Mutations in an antibody Fv designed against sucrose porin

The target was sucrose porin from the Klebsiella/Raoultella group.

Target sequence: MPCWACHNESFYGLRDGSSKTALLYGHGLGAEVKGIGSDGALRPGANTWRFASYGTTPLSDRWFIAPAVLAQSSKDRYVDGDSYQWATLNLRLIQEVTQNFALAWEGSYQYMDLQPEGYNDRHAVNGSFYKLTFAPTFKVGSIGDFFSRPEIRFYTSWMDWSKKLDNYANDDALGSNGFKSGGEWSFGMQMETWF

Starting Fv, with VH and VL each numbered sequentially: VH: QVQLVESGPGRVKPSQTLSLTCTVSGDFVLKPGYEQNWIRQPAGKELEWIGRISPLGSTRYNPSLKSRVTISVDRSKNEFSLTLNSVTAADTAVYFCGRFSDMYYEDYWGQGTLVTVSS VL: AIQMTQSPSTLSASVGDRVTITCRASQDIYDLLAWYQQKPGKAPKLLIYDADKLQSGVPTRFSGSGSGTEFTLTISSLQPDDFASYYCQQYYYGYTFGRGTKVEIK

Predicted structure:
Amino acid sequence: MPCWACHNESFYGLRDGSSKTALLYGHGLGAEVKGIGSDGALRPGANTWRFASYGTTPLSDRWFIAPAVLAQSSKDRYVDGDSYQWATLNLRLIQEVTQNFALAWEGSYQYMDLQPEGYNDRHAVNGSFYKLTFAPTFKVGSIGDFFSRPEIRFYTSWMDWSKKLDNYANDDALGSNGFKSGGEWSFGMQMETWF
Amino acid sequence: QVQLVESGPGRVKPSQTLSLTCTVSGDFVLKPGYEQNWIRQPAGKELEWIGRISPLGSTRYNPSLKSRVTISVDRSKNEFSLTLNSVTAADTAVYFCGRFSDMYYEDYWGQGTLVTVSS
Amino acid sequence: AIQMTQSPSTLSASVGDRVTITCRASQDIYDLLAWYQQKPGKAPKLLIYDADKLQSGVPTRFSGSGSGTEFTLTISSLQPDDFASYYCQQYYYGYTFGRGTKVEIK
């Protein structure tokens, strides 16, 4: 996937922190996108443009924010002339409570406009998807190797989406039987280590 | 409380451009889960959807009007606007702005403003 | 574009009558249909959303039914305040209104 990228040692030239902006293009298998109804076999002519920008900046000694934007446009994925657009706004707020414990809150909003042109008997649809996540994060200290310090993160997430998305792709995670708009909770754990 | 108010000229000459503005009060003009819309109604006729602007600023238009219509937003004034080019007498109607949720159906309408296309 | 075919265009009825108005969509819109009431010189007022859910503050004599492509608004006992025009609206993709039904006093 051809890529243009710009990394900044400050938060967009405005504050301490960092930022990164990238523009990416994919063709054929490189046009893969993760989203509702995107599990089909890509055509050789499939193409995707992706714009991503994110930054992180301290608000204080213990508080950090990390906004992000992702916009994607994909065409000719499964049939001639189908088109798909996704745009995501994300904000992460991190509070370092102690050197071994942090709280992360994350909010994300995605808008989509999906025009399948008859693929898999789907109809054109547009809608919104929300996710709110709370993630206490523990760093396990004092294990002797600075680069081997594990992090344990517990996630609680609430998700909701436009009702009409329930019916777009009944064979994937958001559209499958047993999942309905109106709210969905998920819980998880992640452990990260340098091994 | 969210309120929408249309403003613009009440009369436009044929072949000219109609411009209307909807001022949103009580909330941000661009808000996740909401779409800002223009709808019109000729006297004694049905409501016709003109187009919408999404929470992220993307637009969709009624295919019958797409070649002549533009919807835009001004976040600093908390407004969204309609531009309709090359108007004729058939464009005479009451124009409404509307704010509709795409999550849980919820609607806000302006009072409507009459626009007459005449010499 | 999704077309909405609404019938009848005009309906004459007396106070107390049961009134039924229908809408047909040109494609499956599931239950993503609203019903509006409009009086002359006013913006439309939402009555029913998601085909059968009553909006807050709307009298219970109004009800909606249907899914897919066929939808019905029913007024169980017509009141003097109900003489108005009624429109269906789909919101599956874009927004499209029916041509309206004018309910007139007999």

All structures and binding effects described here were computed, and none was measured experimentally.

Round 1. VH L56S and VL Y93D weakened predicted binding, so the starting design was kept. VH Leu56 had rested against target Ala87, Leu89, Tyr109 and Tyr111, whereas serine hydrogen-bonded to target Asp113 in an altered pose. VL Tyr93 had hydrogen-bonded to target Asp113 and Gln115 and covered Ala124 to Asn126, but aspartate touched only His123. Lost hydrophobic burial may have contributed.

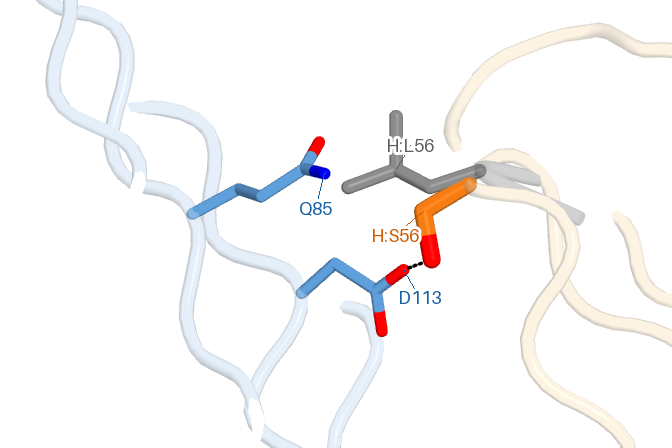
VH L56S near target Gln85 and Asp113, with the old binder laid onto the new pose (old side chain gray, new orange, target blue). In every panel, a dashed line is a polar contact in that particular model; only those that persist from model to model count as bonds in the text.

Round 2. With VL Y92I and Y93F, predicted binding was weaker than at the start. Isoleucine traded the contacts of VL Tyr92 with target His123, Val125 and Lys164 for Asn167. Phenylalanine, lacking a hydroxyl, lost the hydrogen bonds of VL Tyr93 and retained only target Ala124. Contacts also shifted across VH, obscuring the cause.

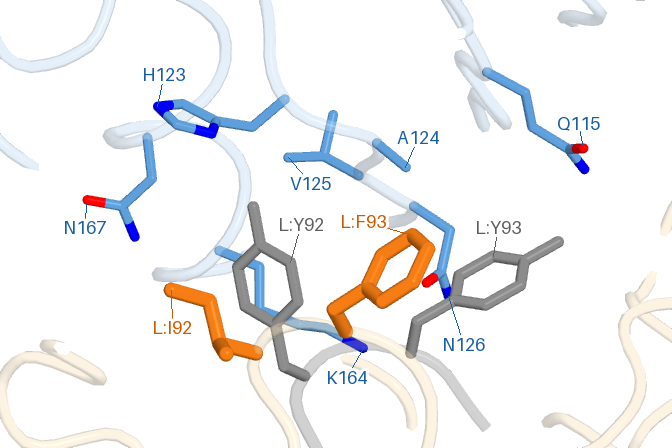
VL Y92I and Y93F with target Gln115, His123 to Asn126, Lys164 and Asn167.

Round 3. VH R52K and VL Y93Q made predicted binding much weaker. VH Arg52 had formed a salt bridge with target Asp113 and a hydrogen bond with Tyr111. Lysine keeps the charge but offers fewer hydrogen-bond donors, while glutamine removes the VL ring. The variant could not be placed reliably, leaving its new contacts unknown.

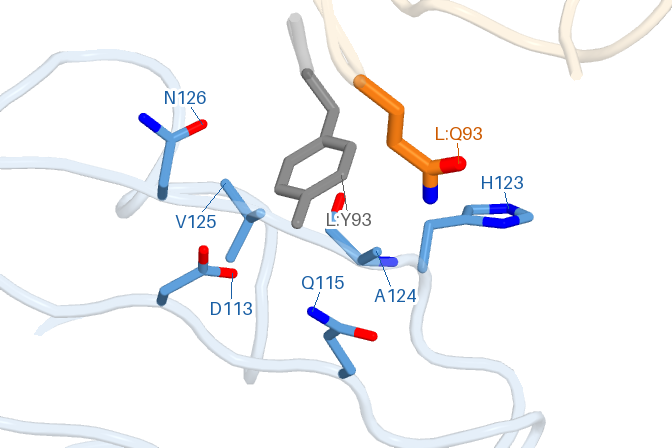
VL Y93Q laid onto the earlier design's pose, near target Asp113, Gln115 and His123 to Asn126.

Round 4. Much weaker predicted binding followed VH R60Y and VL Y92E. Tyrosine could not reproduce the salt bridge from VH Arg60 to target Asp113, and glutamate replaced the ring beside target His123, Val125 and Lys164 with a charge. No dependable pose emerged to show which mattered.

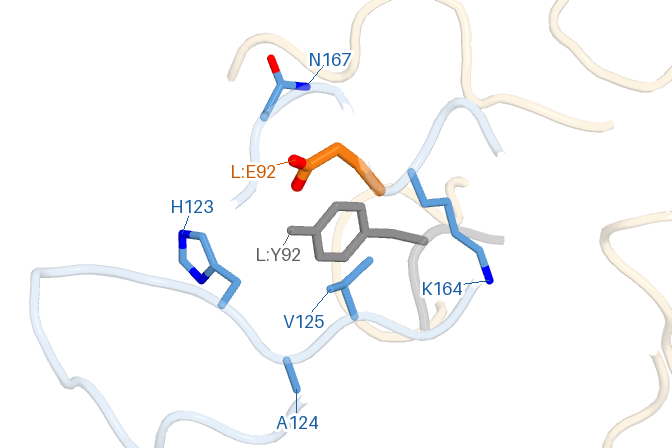
VL Y92E with target His123, Ala124, Val125, Lys164 and Asn167.

Round 5. VH D102G and M103P left predicted binding far weaker. VH Asp102 had hydrogen-bonded to target Ser128 and Ser162, while VH Met103 lay across Ser128, Tyr130 and Asp160 to Ser162. The pose became uncertain, but glycine and proline plausibly both sacrificed these contacts and reshaped CDR-H3.

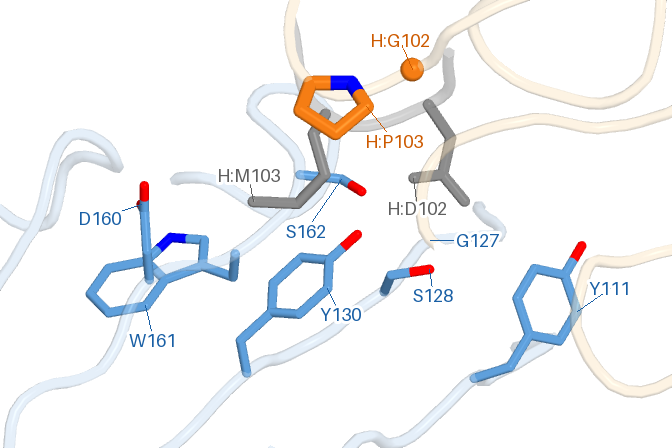
VH D102G and M103P with target Ser128, Tyr130 and Asp160 to Ser162.

Round 6. For VH P55S with VL D31I, predicted binding was substantially weaker. VH Pro55 had presented a rigid, nonpolar ring to target Tyr109 and Tyr111, and VL Asp31 had paired with target Lys163. The mutations removed both ring and charge, and no trustworthy complex was obtained.

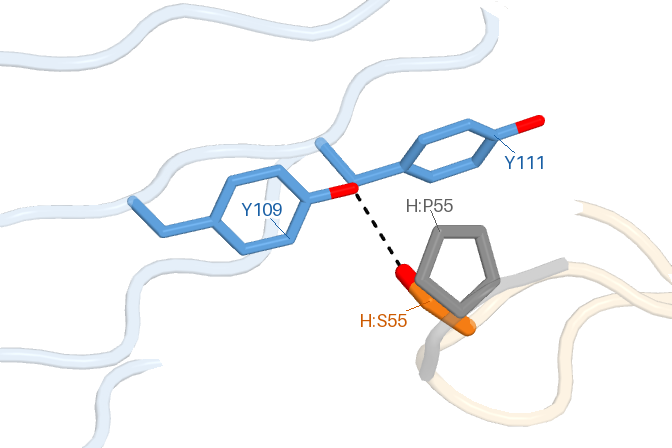
VH P55S with target Tyr109 and Tyr111.

Round 7. VH E35Q and Y104L gave markedly weaker predicted binding. VH Glu35 had hydrogen-bonded to target Tyr111 and Asn126, and VH Tyr104 to target Asp160. Glutamine is a poorer acceptor than glutamate, and leucine has no hydroxyl. With the binding geometry unresolved, these explanations remained tentative.

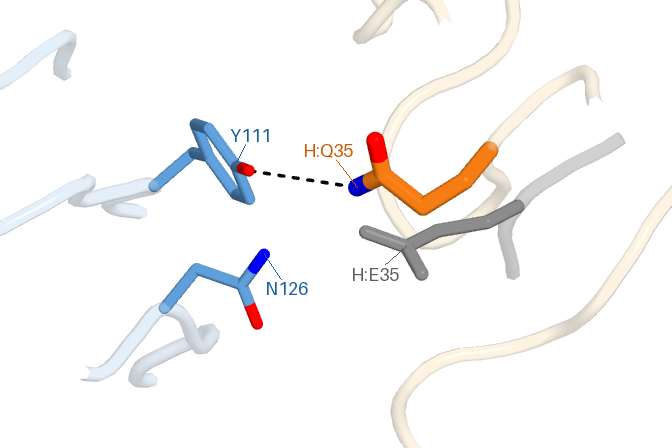
VH E35Q with target Tyr111 and Asn126.

Round 8. Predicted binding was much weaker with VH S54N and VL Y93D, and the starting design remained the best so far. Asparagine enlarged a side chain adjoining target Tyr111, while aspartate put a negative charge where tyrosine had bonded to target Asp113. Repulsion was conceivable, but there was no credible pose to confirm it.

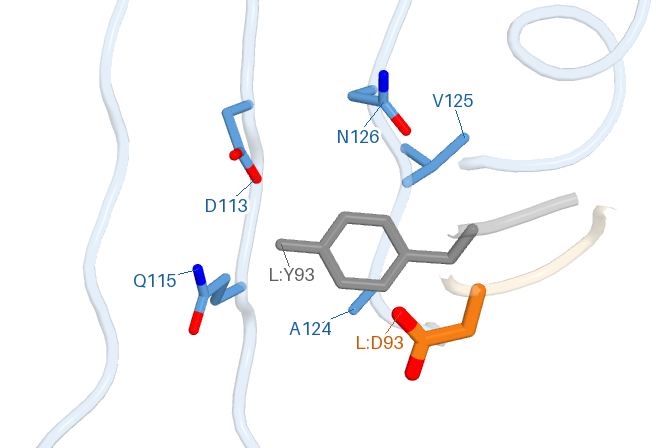
VL Y93D laid onto the earlier design's pose, near target Asp113, Gln115 and Ala124 to Asn126.

Round 9. VL Y92F and G94A left predicted binding essentially unchanged and were not retained. Phenylalanine kept contact with target His123 but not Val125 or Lys164, and alanine lost glycine's marginal contact with target Asn126. The ring at VL 92 therefore seemed more useful than its hydroxyl.

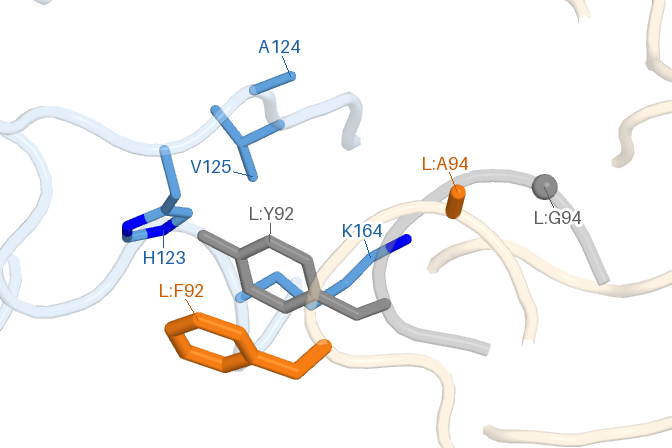
VL Y92F and G94A with target His123, Ala124, Val125 and Lys164.

Round 10. VH S54N and S58P strengthened predicted binding, producing a new best design so far. Asparagine stayed against target Tyr111. Where VH Ser58 had only grazed that tyrosine, proline met target Gln85 and Asp113, and perhaps stiffened CDR-H2. The backbone hydrogen bond of VH Gly33 moved from target Tyr130 to Tyr109, and VH Arg60 reached target Gln115. Since S54N also featured in round 8, its effect apparently depended on the accompanying mutation.

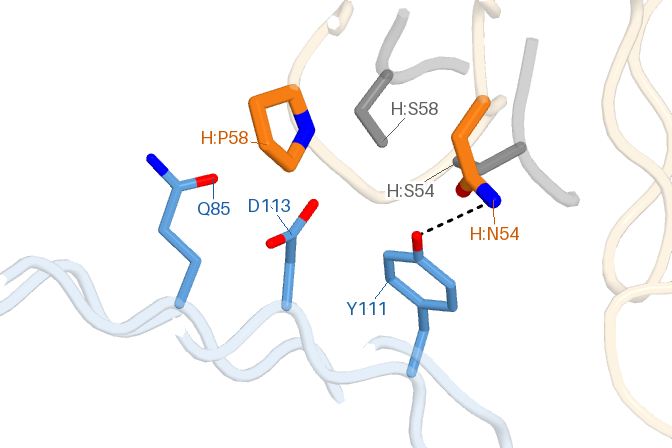
VH S54N and S58P with target Gln85, Tyr111 and Asp113.

Round 11. Relative to the round 10 design, VH P58I and VL Y93Q made predicted binding far weaker. Isoleucine removed the backbone constraint of the proline beside target Gln85 and Asp113, and glutamine replaced a tyrosine that now touched only target Ala124. As in round 3, a variant carrying Y93Q had no well-defined pose, although that mutation was never tested alone.

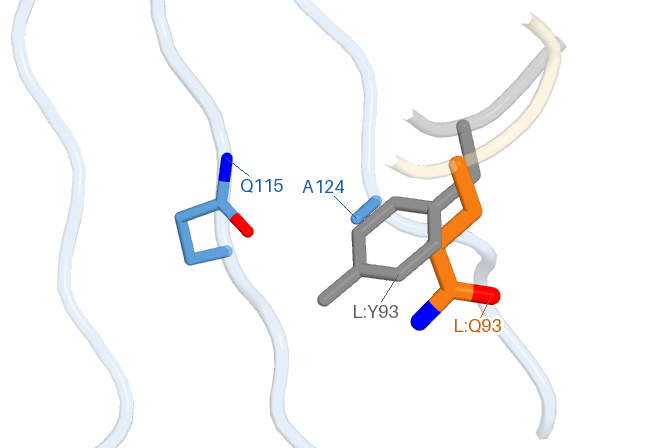
VL Y93Q with target Gln115 and Ala124.

Round 12. VH D102Y and VL Y91D resulted in weaker predicted binding and were discarded. The bulky tyrosine gave up hydrogen bonds to target Ser128 and Ser162, instead bonding to Tyr109 and leaning on Tyr111. VL 91 went from brushing target Lys164 to forming a backbone hydrogen bond with it. The new contacts apparently did not compensate, suggesting that a compact acceptor better suited the serines.

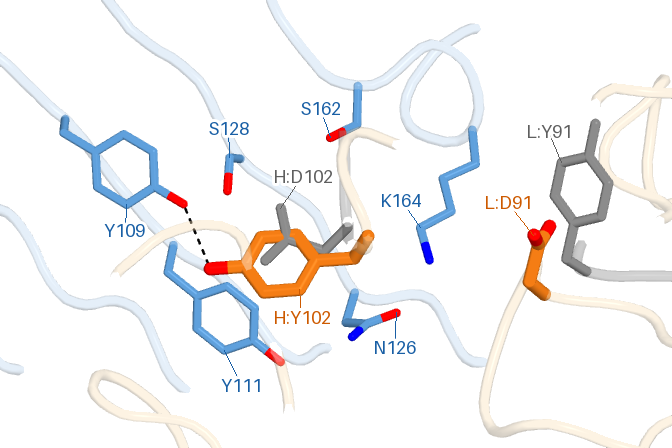
VH D102Y and VL Y91D with target Tyr109, Tyr111, Ser128, Ser162 and Lys164.

Round 13. Predicted binding was about the same with VH E35D and VL Y30R, so the round 10 design stood. The shorter aspartate lost glutamate's hydrogen bonds to target Tyr111 and Asn126. Arginine exchanged tyrosine's contact with target Asn167 for a salt bridge to Asp166 and a hydrogen bond to the Lys163 backbone. Loss and gain may have cancelled.

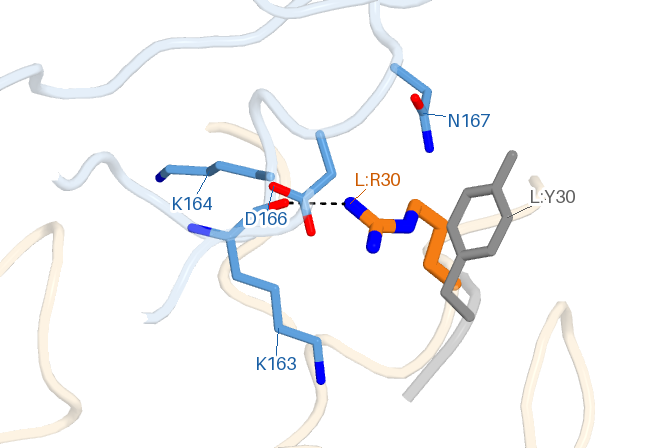
VL Y30R with target Lys163, Lys164, Asp166 and Asn167.

Round 14. VH N54M and L56N weakened predicted binding greatly. Methionine introduced a long side chain beside target Tyr111, and asparagine brought a polar amide to the patch of target Leu89, Tyr109 and Tyr111 that leucine had covered. No convincing pose was found, but the result echoed round 1, where VH 56 also became polar.

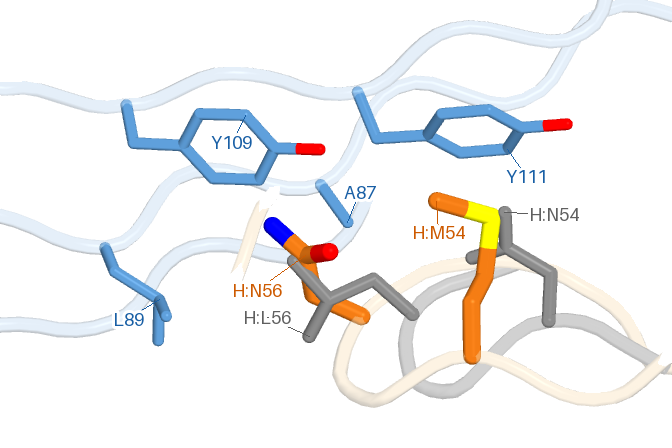
VH N54M and L56N with target Ala87, Leu89, Tyr109 and Tyr111.

Round 15. With VH N54V and VL Y93D, predicted binding was stronger, and both were carried forward. Valine gave target Tyr111 a compact, nonpolar neighbour, while VL 93 switched from target Ala124 to His123. VH Arg52 gained contact with target Asn126, though VH Glu35 and Leu56 lost interactions with Tyr111. Y93D had accompanied weaker predicted binding in rounds 1 and 8, when tyrosine still bonded to target Asp113 and Gln115. It may have been easier to replace once those bonds were gone.

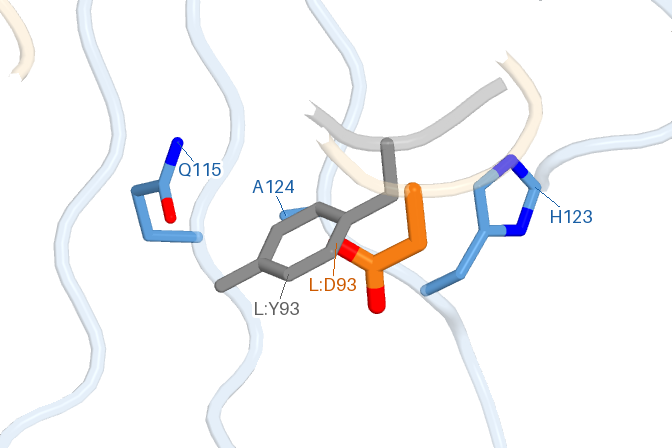
VL Y93D with target Gln115, His123 and Ala124.

Round 16. VH P58T and R60L made little difference to predicted binding against the round 15 design and were not adopted. Threonine preserved proline's contact with target Gln85 and hydrogen-bonded to Asp113. Leucine lost arginine's salt bridge to that aspartate and touched target Ala124. The new hydrogen bond, or a new salt bridge from VH Glu35 to target Lys164, may have offset the loss.

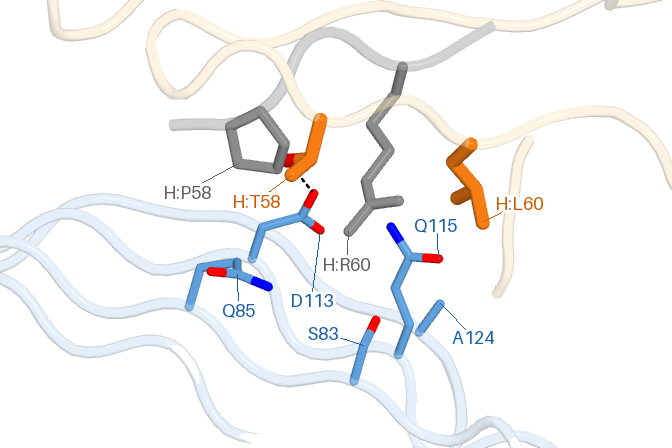
VH P58T and R60L with target Ser83, Gln85, Asp113, Gln115 and Ala124.

The best design overall came from round 15 and differed from the start by VH S54V, VH S58P and VL Y93D. Its predicted binding was far stronger than the starting design's, with moderate confidence in the modelled interface.

Final Fv: VH: QVQLVESGPGRVKPSQTLSLTCTVSGDFVLKPGYEQNWIRQPAGKELEWIGRIVPLGPTRYNPSLKSRVTISVDRSKNEFSLTLNSVTAADTAVYFCGRFSDMYYEDYWGQGTLVTVSS VL: AIQMTQSPSTLSASVGDRVTITCRASQDIYDLLAWYQQKPGKAPKLLIYDADKLQSGVPTRFSGSGSGTEFTLTISSLQPDDFASYYCQQYYDGYTFGRGTKVEIK

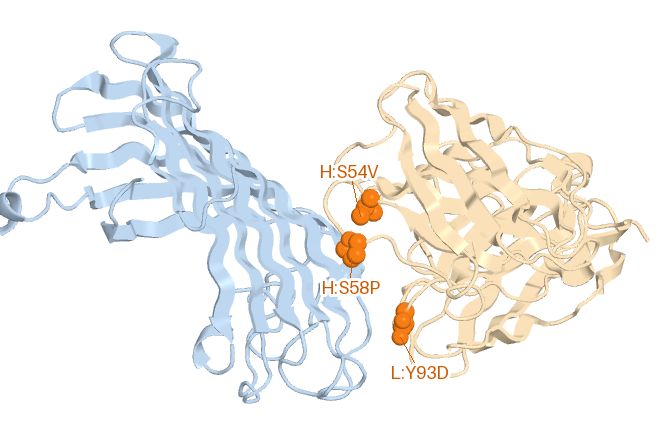
The final complex, with the target pale blue, the binder pale orange and side chains differing from the start as orange spheres.

Although paired mutations left individual contributions uncertain, the predictions favored nonpolar cover for the target's strand residues Leu89, Tyr109 and Tyr111, supplied by valine at VH 54 and leucine at VH 56. Beside target Gln85 and Asp113, they favored proline at VH 58 and arginines at VH 52 and 60, although threonine at 58 with leucine at 60 was tolerated. In CDR-H3, they favored a small acceptor at VH 102 for target Ser128 and Ser162, and methionine at VH 103 against Tyr130 and Trp161. The preferred designs also kept VL Asp31 paired with target Lys163 and an aromatic ring at VL 92 beside target His123, while aspartate at VL 93 depended on context. The changes to avoid, on these predictions, were polar residues at VH 56, glutamine at VL 93, and glycine with proline at VH 102 and 103.